# Substitutions in a minibinder against a bacterial cytochrome c

This site asks a binder to cover aromatic and aliphatic side chains while satisfying the charges, hydroxyls and loop backbone among them. The target is a bacterial class I cytochrome c, and the binder has 63 residues. All structures and binding changes are estimated by a computer model, and none is measured.

Target: MKRSAVWLVPWLLVGLIVGCGPTETANPPSSTPSSNKPVVVNIAAGRALFQHVCAYCHGSQGQGGVRMGAPALWGPSGVIKGSSYDNQAALAGFIQQYMPLEAVNGVNPGSLTTSQANNVAAYILQQNK

Starting binder: DEFEKKARELIKKVKKALKGPGGPDSPAVKAAVAEARKFAKENKDREEAHEVLSYLLKLKMKA

Co-folded model of the target and the binder:
Amino acid sequence: MKRSAVWLVPWLLVGLIVGCGPTETANPPSSTPSSNKPVVVNIAAGRALFQHVCAYCHGSQGQGGVRMGAPALWGPSGVIKGSSYDNQAALAGFIQQYMPLEAVNGVNPGSLTTSQANNVAAYILQQNK
Amino acid sequence: DEFEKKARELIKKVKKALKGPGGPDSPAVKAAVAEARKFAKENKDREEAHEVLSYLLKLKMKA
Repeated sequence: MKRSAVWLVPWLLVGLIVGCGPTETANPPSSTPSSNKPVVVNIAAGRALFQHVCAYCHGSQGQGGVRMGAPALWGPSGVIKGSSYDNQAALAGFIQQYMPLEAVNGVNPGSLTTSQANNVAAYILQQNK
Repeated sequence: DEFEKKARELIKKVKKALKGPGGPDSPAVKAAVAEARKFAKENKDREEAHEVLSYLLKLKMKA
């Protein structure tokens, strides 16, 4: 019987909860207080890194289909515009977490720094404007 | 046959997870993508394994 009466929180706290707001701050997250804050990026560095690494699969014009079924990143078939990753923080995180899928020109999967991922993301987002 | 069966299972798992609660960043989607990365790593001799992973990440991104 490991699941015990945690459910039996005394009623007396109910009224306090209403005044406290529902954000259970049990999530101590202020991970970046609001991704609304502008991130400083170097788009020229992002372009260079894109051409050095990402273009191997996505094409130098982001057209996709060069290797491994990589999708288009911008243009009529681009998969980023309008997606939940059509923003700086989400795209940079995706790139840092997942790209490249294999080692390319000495860049291993998961090896991009936060700065590099932000720069590449900014470049890709610029192409989707 | 076994490779193709596993690939189809991974695709279905990701599609199902994407329709579920939490969207593309849900634990179910993350776990399914991690399984696909393991599949691609285990099958490095077959480019199709990385193509499957690429397709799944495309689905995640478009969701």

The binder's third helix supplies most of the starting contacts, running from target Met68 and Leu101 across Phe94 and Tyr98 to Val79 and Tyr85. Every substitution is in the binder, and each mutant is built on and compared with the running best.

## His50Lys + Leu56Val

His50, on helix 3, rests against target Met68 and Leu101, while Leu56 has no stable target contact. The modelled interface improves, and both substitutions carry forward. Lys50 retains Met68 and forms a salt bridge with target Glu102. That charge pairing is a plausible cause, although Val56, still off the interface, could contribute indirectly.

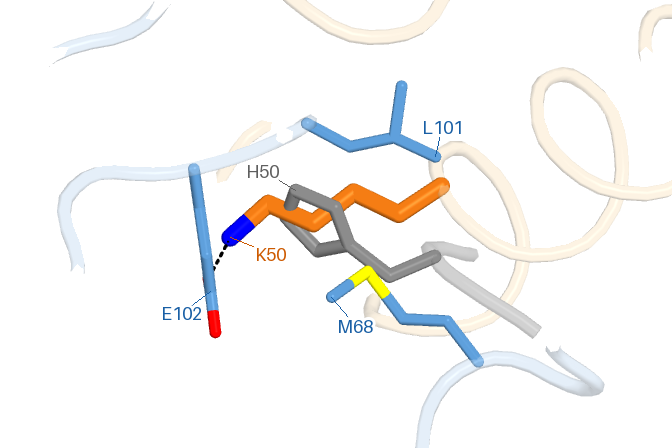
His50Lys beside Met68, Leu101 and Glu102, with the old side chain gray, the new one orange and target residues blue. Here and below, any dashes link polar atoms that lie close in one sampled model; a bond that most other predictions lack is treated as absent in the text.

## Lys50Tyr + Lys58Thr

Lys50 holds the bridge to target Glu102, and Lys58 lies against target Pro71. This mutant is predicted to bind more tightly and becomes the running best. Tyr50 spans Met68, Leu101 and Glu102, Thr58 only grazes the target, and binder Glu47 gains packing and a backbone hydrogen bond with Met68. Broader coverage by the ring may outweigh the lost salt bridge.

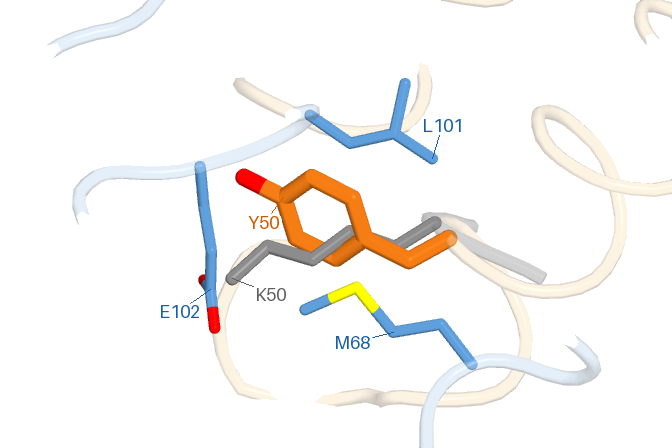
Lys50Tyr with target Met68, Leu101 and Glu102.

## Leu53Ile + Leu57Tyr

Leu53 meets target Leu101, and Leu57 sits on target Phe94 and Tyr98. The modelled interface deteriorates sharply. Both replacements keep those partners and Tyr57 also reaches Leu101, but binder Glu47 lets go of Met68. The larger ring or the altered branching may shift how the helix sits.

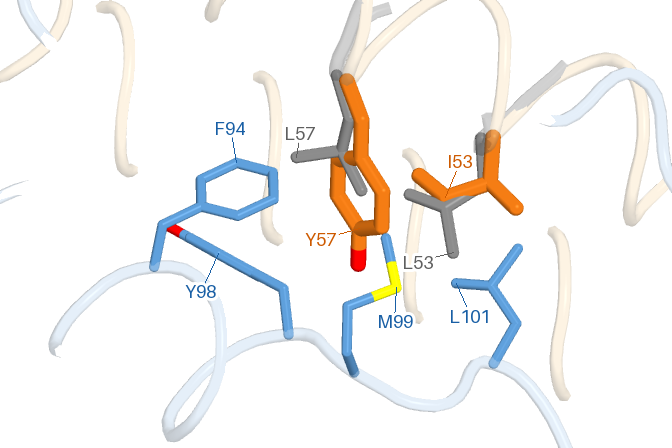
Leu57Tyr and Leu53Ile near target Phe94, Tyr98 and Leu101, with the old binder laid onto the new pose.

## Glu51Ile + Leu57Ile

Glu51 leans on target Met68, and Leu57 covers the two aromatic rings. The mutant is far inferior by the score, and the model cannot place it reliably. Isoleucine branches close to the backbone, so two more in this helix might disturb its fit.

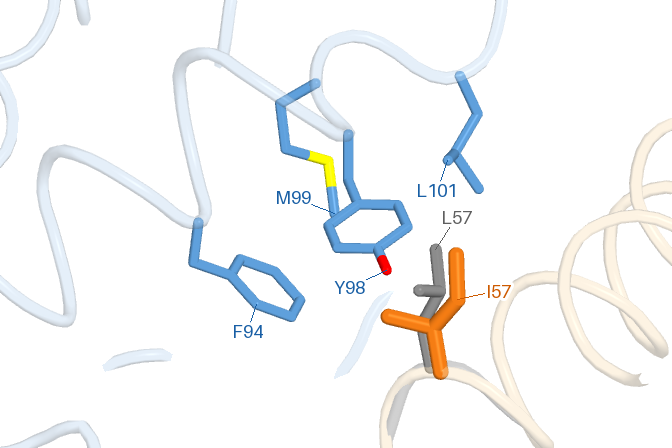
Leu57Ile near target Phe94, Tyr98 and Leu101.

## Pro24Gly + Asp25His

In a binder loop, Pro24 brushes target Tyr85 and Asp25 hydrogen-bonds to it. Predicted binding is essentially unchanged, so the running best stays. His25 hydrogen-bonds to target Ser84 and lies against Ser84 and Tyr85, apparently an even trade at the rim.

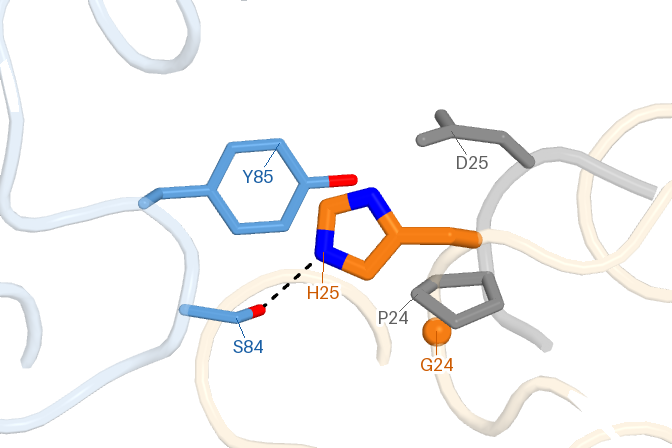
Asp25His and Pro24Gly beside target Ser84 and Tyr85.

## Val33Leu + Glu51Ala

Val33, on helix 2, touches target Tyr98, and Glu51 touches target Met68. The modelled interaction gets weaker. Both contacts persist, but binder Asp25 loses its hydrogen bond to Tyr85 and binder Glu47 loses a salt bridge with target Arg67. Resizing these side chains may displace the binder enough to break polar links.

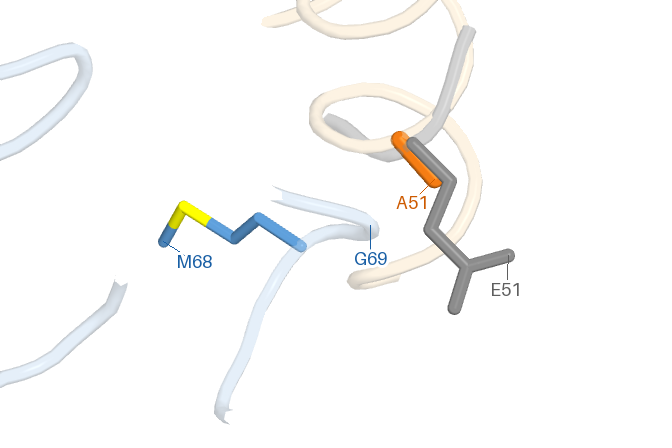
Glu51Ala beside target Met68 and Gly69.

## Arg37Val + Tyr50Trp

Arg37, on helix 2, skims target Gln97, Tyr98 and Pro109, while Tyr50 covers target Met68, Leu101 and Glu102. The pair is predicted to bind more weakly. Val37 falls short of the target, Trp50 misses Glu102, and binder Glu47 loses its bridge to Arg67. A larger ring seems a poor replacement for the phenol, though losing the arginine could also matter.

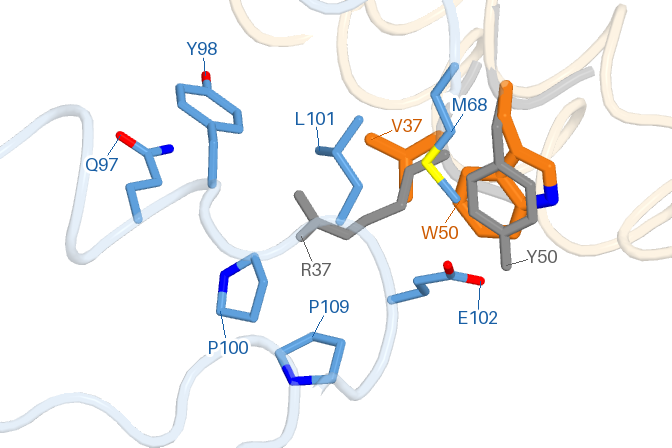
Tyr50Trp and Arg37Val with target Met68, Gln97, Tyr98, Leu101 and Glu102.

## Glu47Trp + Tyr50Phe + Ser54Met + Lys60Leu

Glu47 pairs with target Arg67 and, like Ser54, hydrogen-bonds to the Met68 backbone. Tyr50 reaches target Glu102, and Lys60 hydrogen-bonds to target Tyr85. The score is much inferior, with no dependable binding geometry. All four replacements are more hydrophobic, which probably leaves several polar target groups without partners.

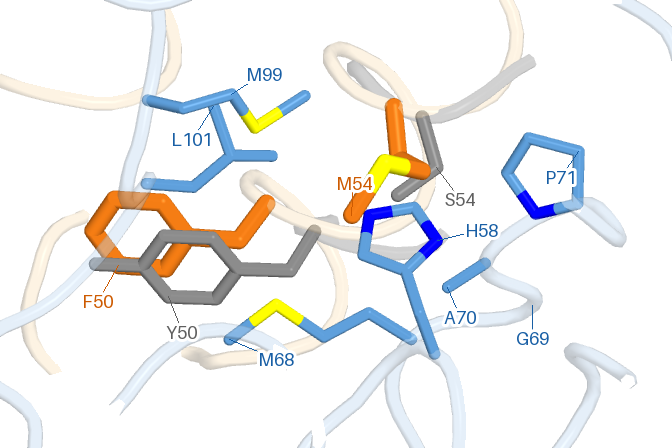
Ser54Met and Tyr50Phe near target Met68, Gly69, Pro71 and Leu101.

## Tyr50Arg + Lys60Leu

Tyr50 covers the target's Met68 patch, while Lys60 bonds to target Tyr85 and lies along Tyr98. The modelled interface deteriorates. Arg50 forms a salt bridge with Glu102 but gives up Leu101, and Leu60 makes only glancing contact. Binder Asp25 and Glu47 also lose hydrogen bonds. One new charge pair seems insufficient to cover these losses.

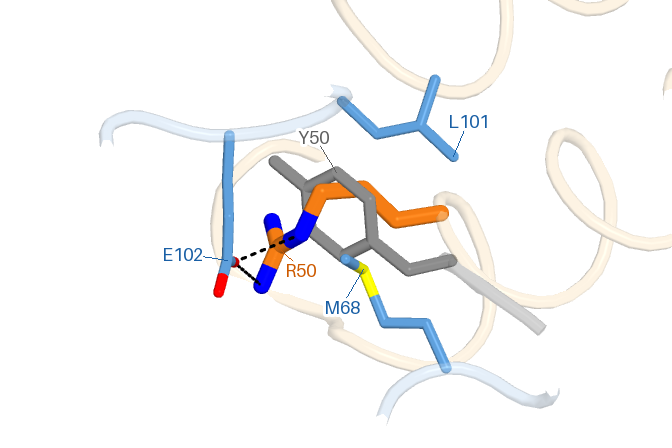
Tyr50Arg with target Met68, Leu101 and Glu102.

## Arg37Lys + Ser54Leu + Lys60Tyr + Met61Tyr

Arg37 is peripheral, Ser54 and Lys60 hydrogen-bond to the target, and Met61 nestles among target Val79, Ile80, Tyr85 and Phe94. Predicted binding is far weaker, and no trustworthy pose emerges. Three bulkier side chains on the contact helix may crowd the interface, and leucine cannot reproduce the serine's hydrogen bond.

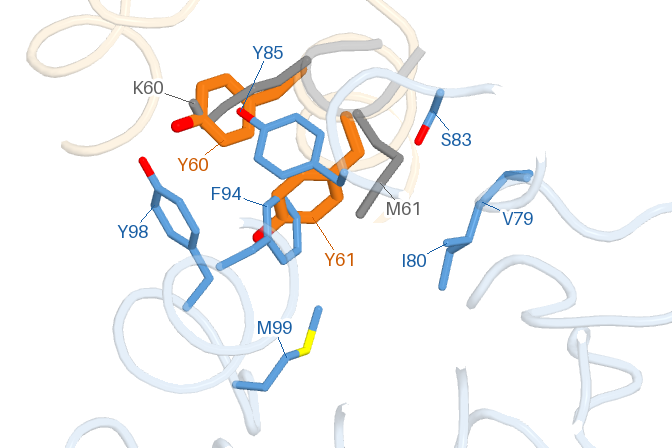
Met61Tyr and Lys60Tyr near target Val79, Tyr85, Phe94 and Tyr98, with the mutant laid onto the earlier design's pose.

## Lys12Glu + Val14Thr + Ala31Glu + Met61Ile

Positions 12 and 14 on helix 1 and position 31 on helix 2 have no lasting target contact, while Met61 occupies the target's hydrophobic cluster. The modelled interaction gets stronger, and all four substitutions enter the running best. Ile61 keeps Val79, Tyr85 and Phe94 but drops Ile80, and binder Asp25 loses its hydrogen bond. The contacts do not explain the gain, which could come from the less flexible isoleucine or from the three substitutions off the interface.

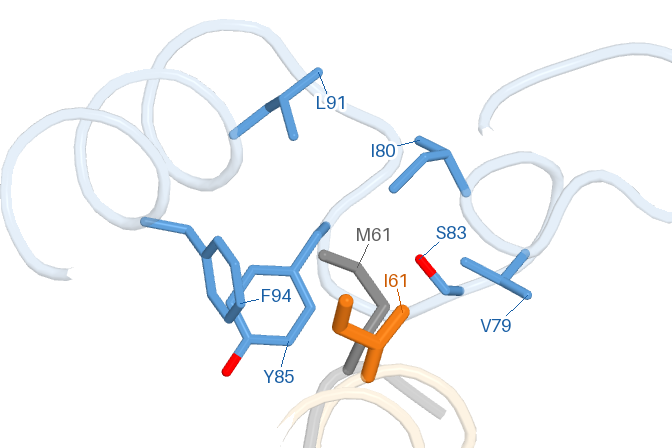
Met61Ile among target Val79, Ile80, Tyr85 and Phe94.

## Glu47Lys + Leu53Ile

Glu47 lies against target Met68 and hydrogen-bonds to its backbone, and Leu53 touches target Leu101. This mutant is inferior by the score. Ile53 keeps its partner and binder Arg37 gains a bond to the target's Gln97 backbone, but Lys47 disengages. Lysine cannot accept a hydrogen bond as glutamate does, and nearby target Arg67 may repel it.

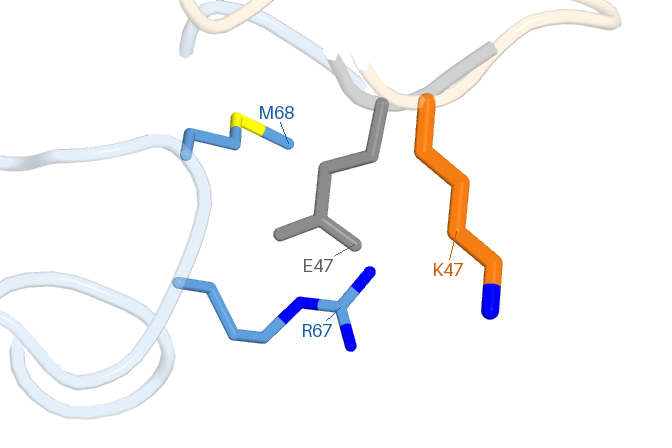
Glu47Lys near target Arg67 and Met68.

## Tyr50Phe + Leu53Lys

Both old residues contact target Leu101, and Tyr50 now also hydrogen-bonds to target Glu102. The modelled interface deteriorates severely, leaving the binder's placement uncertain. Removing the hydroxyl and putting a charge against a hydrophobic side chain could each be costly.

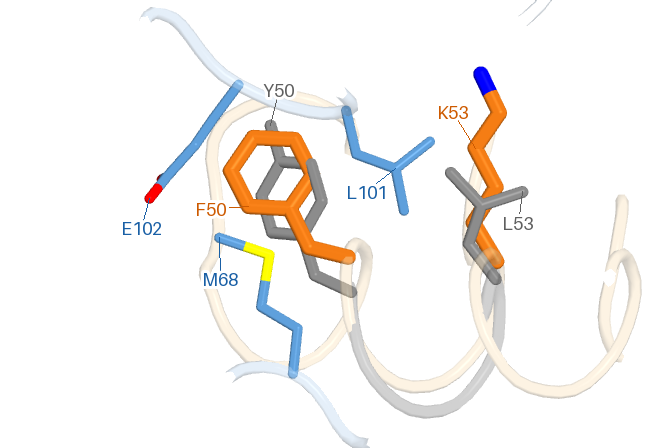
Tyr50Phe and Leu53Lys near target Met68, Leu101 and Glu102.

## Pro24Glu + Leu57Tyr + Lys62Arg + Ala63Thr

Pro24 and Ala63 brush target Tyr85 and Ser84 respectively, Leu57 sits on target Phe94 and Tyr98, and Lys62 meets target Val79. The mutant is predicted to bind much more weakly. Glu24 bonds to Ser84 and Tyr57 adds Leu101, but Arg62 and Thr63 disengage and binder Lys60 leaves Tyr98. All three mutants replacing Leu57 fall steeply, suggesting that leucine's shape matters, although none changes it alone.

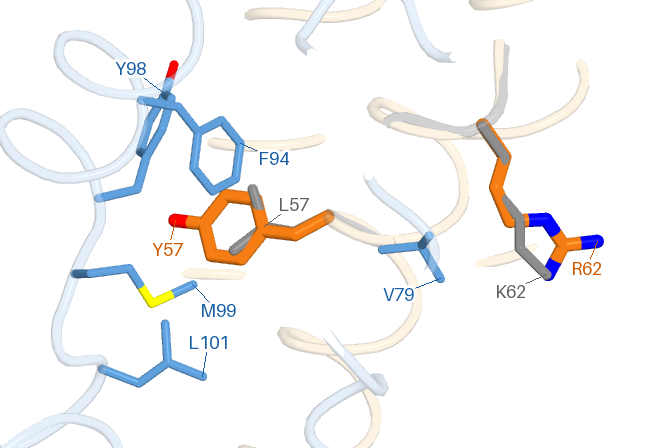
Leu57Tyr and Lys62Arg with target Val79, Phe94, Tyr98 and Leu101.

## Pro24Phe + Asp25Gln + Ile61Phe + Lys62Val

Pro24 and Asp25 lightly touch target Tyr85, Ile61 sits in the hydrophobic cluster, and Lys62 rests on target Val79. The modelled interaction becomes far weaker. Phe61 regains Ile80, but the other three replacements hold no contact and binder Lys60 comes off Tyr98. The ring may prop the end of the helix away from the target.

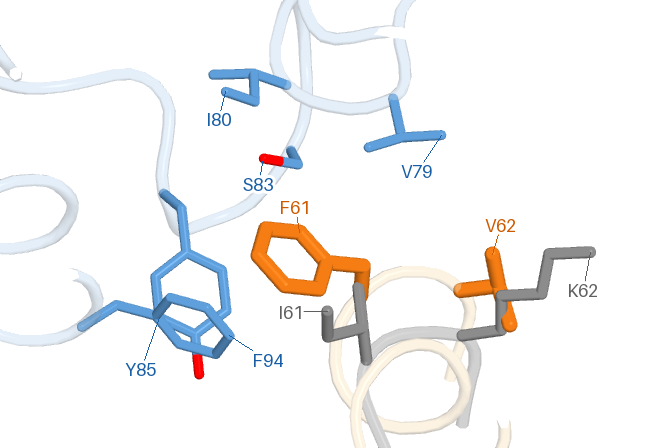
Ile61Phe and Lys62Val near target Val79, Ile80, Tyr85 and Phe94, with the old binder laid onto the new pose.

## Asp25Glu + Glu51Val + Leu53Ile + Lys60Tyr

Asp25 grazes target Tyr85, Glu51 meets target Met68, and Leu53 meets target Leu101. Lys60 bonds to Tyr85 while lying across target Phe94 and Tyr98. By the score, this mutant is greatly inferior. Val51 and Ile53 keep their partners, Glu25 drifts off, and Tyr60 retains the hydrogen bond but loses Tyr98. These modest contact changes hardly explain the drop, though two β-branched residues may strain the helix.

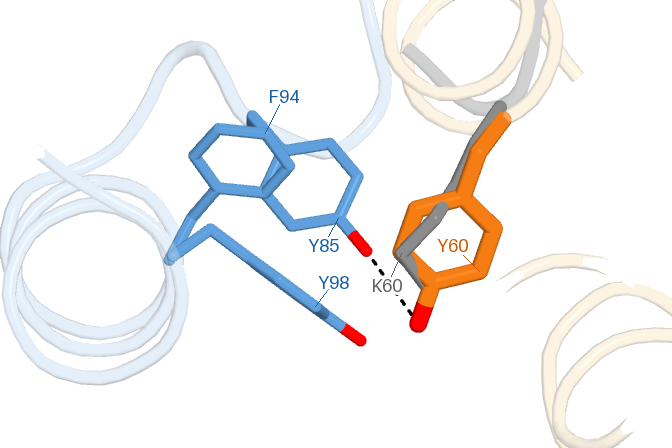
Lys60Tyr with target Tyr85, Phe94 and Tyr98.

## What the target asks of a binder

The best design overall carries Lys12Glu + Val14Thr + Ala31Glu + His50Tyr + Leu56Val + Lys58Thr + Met61Ile. Its interface is confidently modelled, and it is predicted to bind far more tightly than the start.

Final binder: DEFEKKARELIEKTKKALKGPGGPDSPAVKEAVAEARKFAKENKDREEAYEVLSYVLTLKIKA

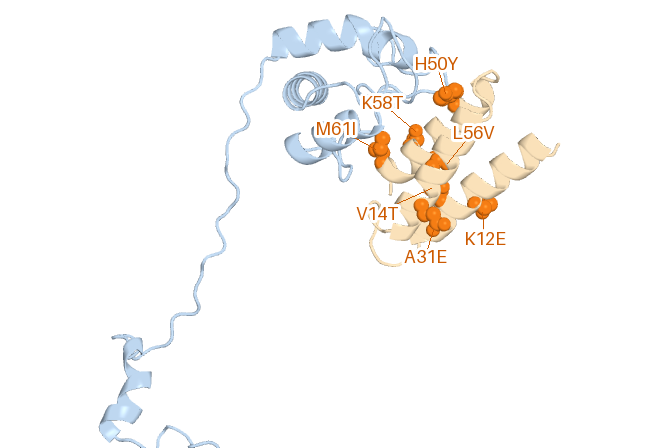
The final complex, with the target pale blue, the binder pale orange and side chains that differ from the start as orange spheres.

Because every mutant combines substitutions, preferences at single positions remain inferences. The predictions favor a helix with an aliphatic centre: Leu53 on target Leu101, Leu57 on Phe94 and Tyr98, and Ile61 against Val79, Tyr85 and Phe94. Binder Val33 and Arg37 flank Tyr98, and Lys62 adds contact with Val79.

Around that centre, they favor side chains that combine packing with hydrogen bonding. Binder Tyr50 covers target Met68 and Leu101 while bonding to Glu102. An acidic Glu47 and a small polar Ser54 engage the Met68 backbone, with Glu51 alongside. The long Lys60 crosses the target's aromatic rings and bonds to Tyr85.

The predictions disfavor mutants with aromatic bulk at binder positions 57, 60 or 61, β-branching at 51, 53 or 57, a positive charge at 47 or 53, or hydrophobic replacements for the hydrogen-bonding residues.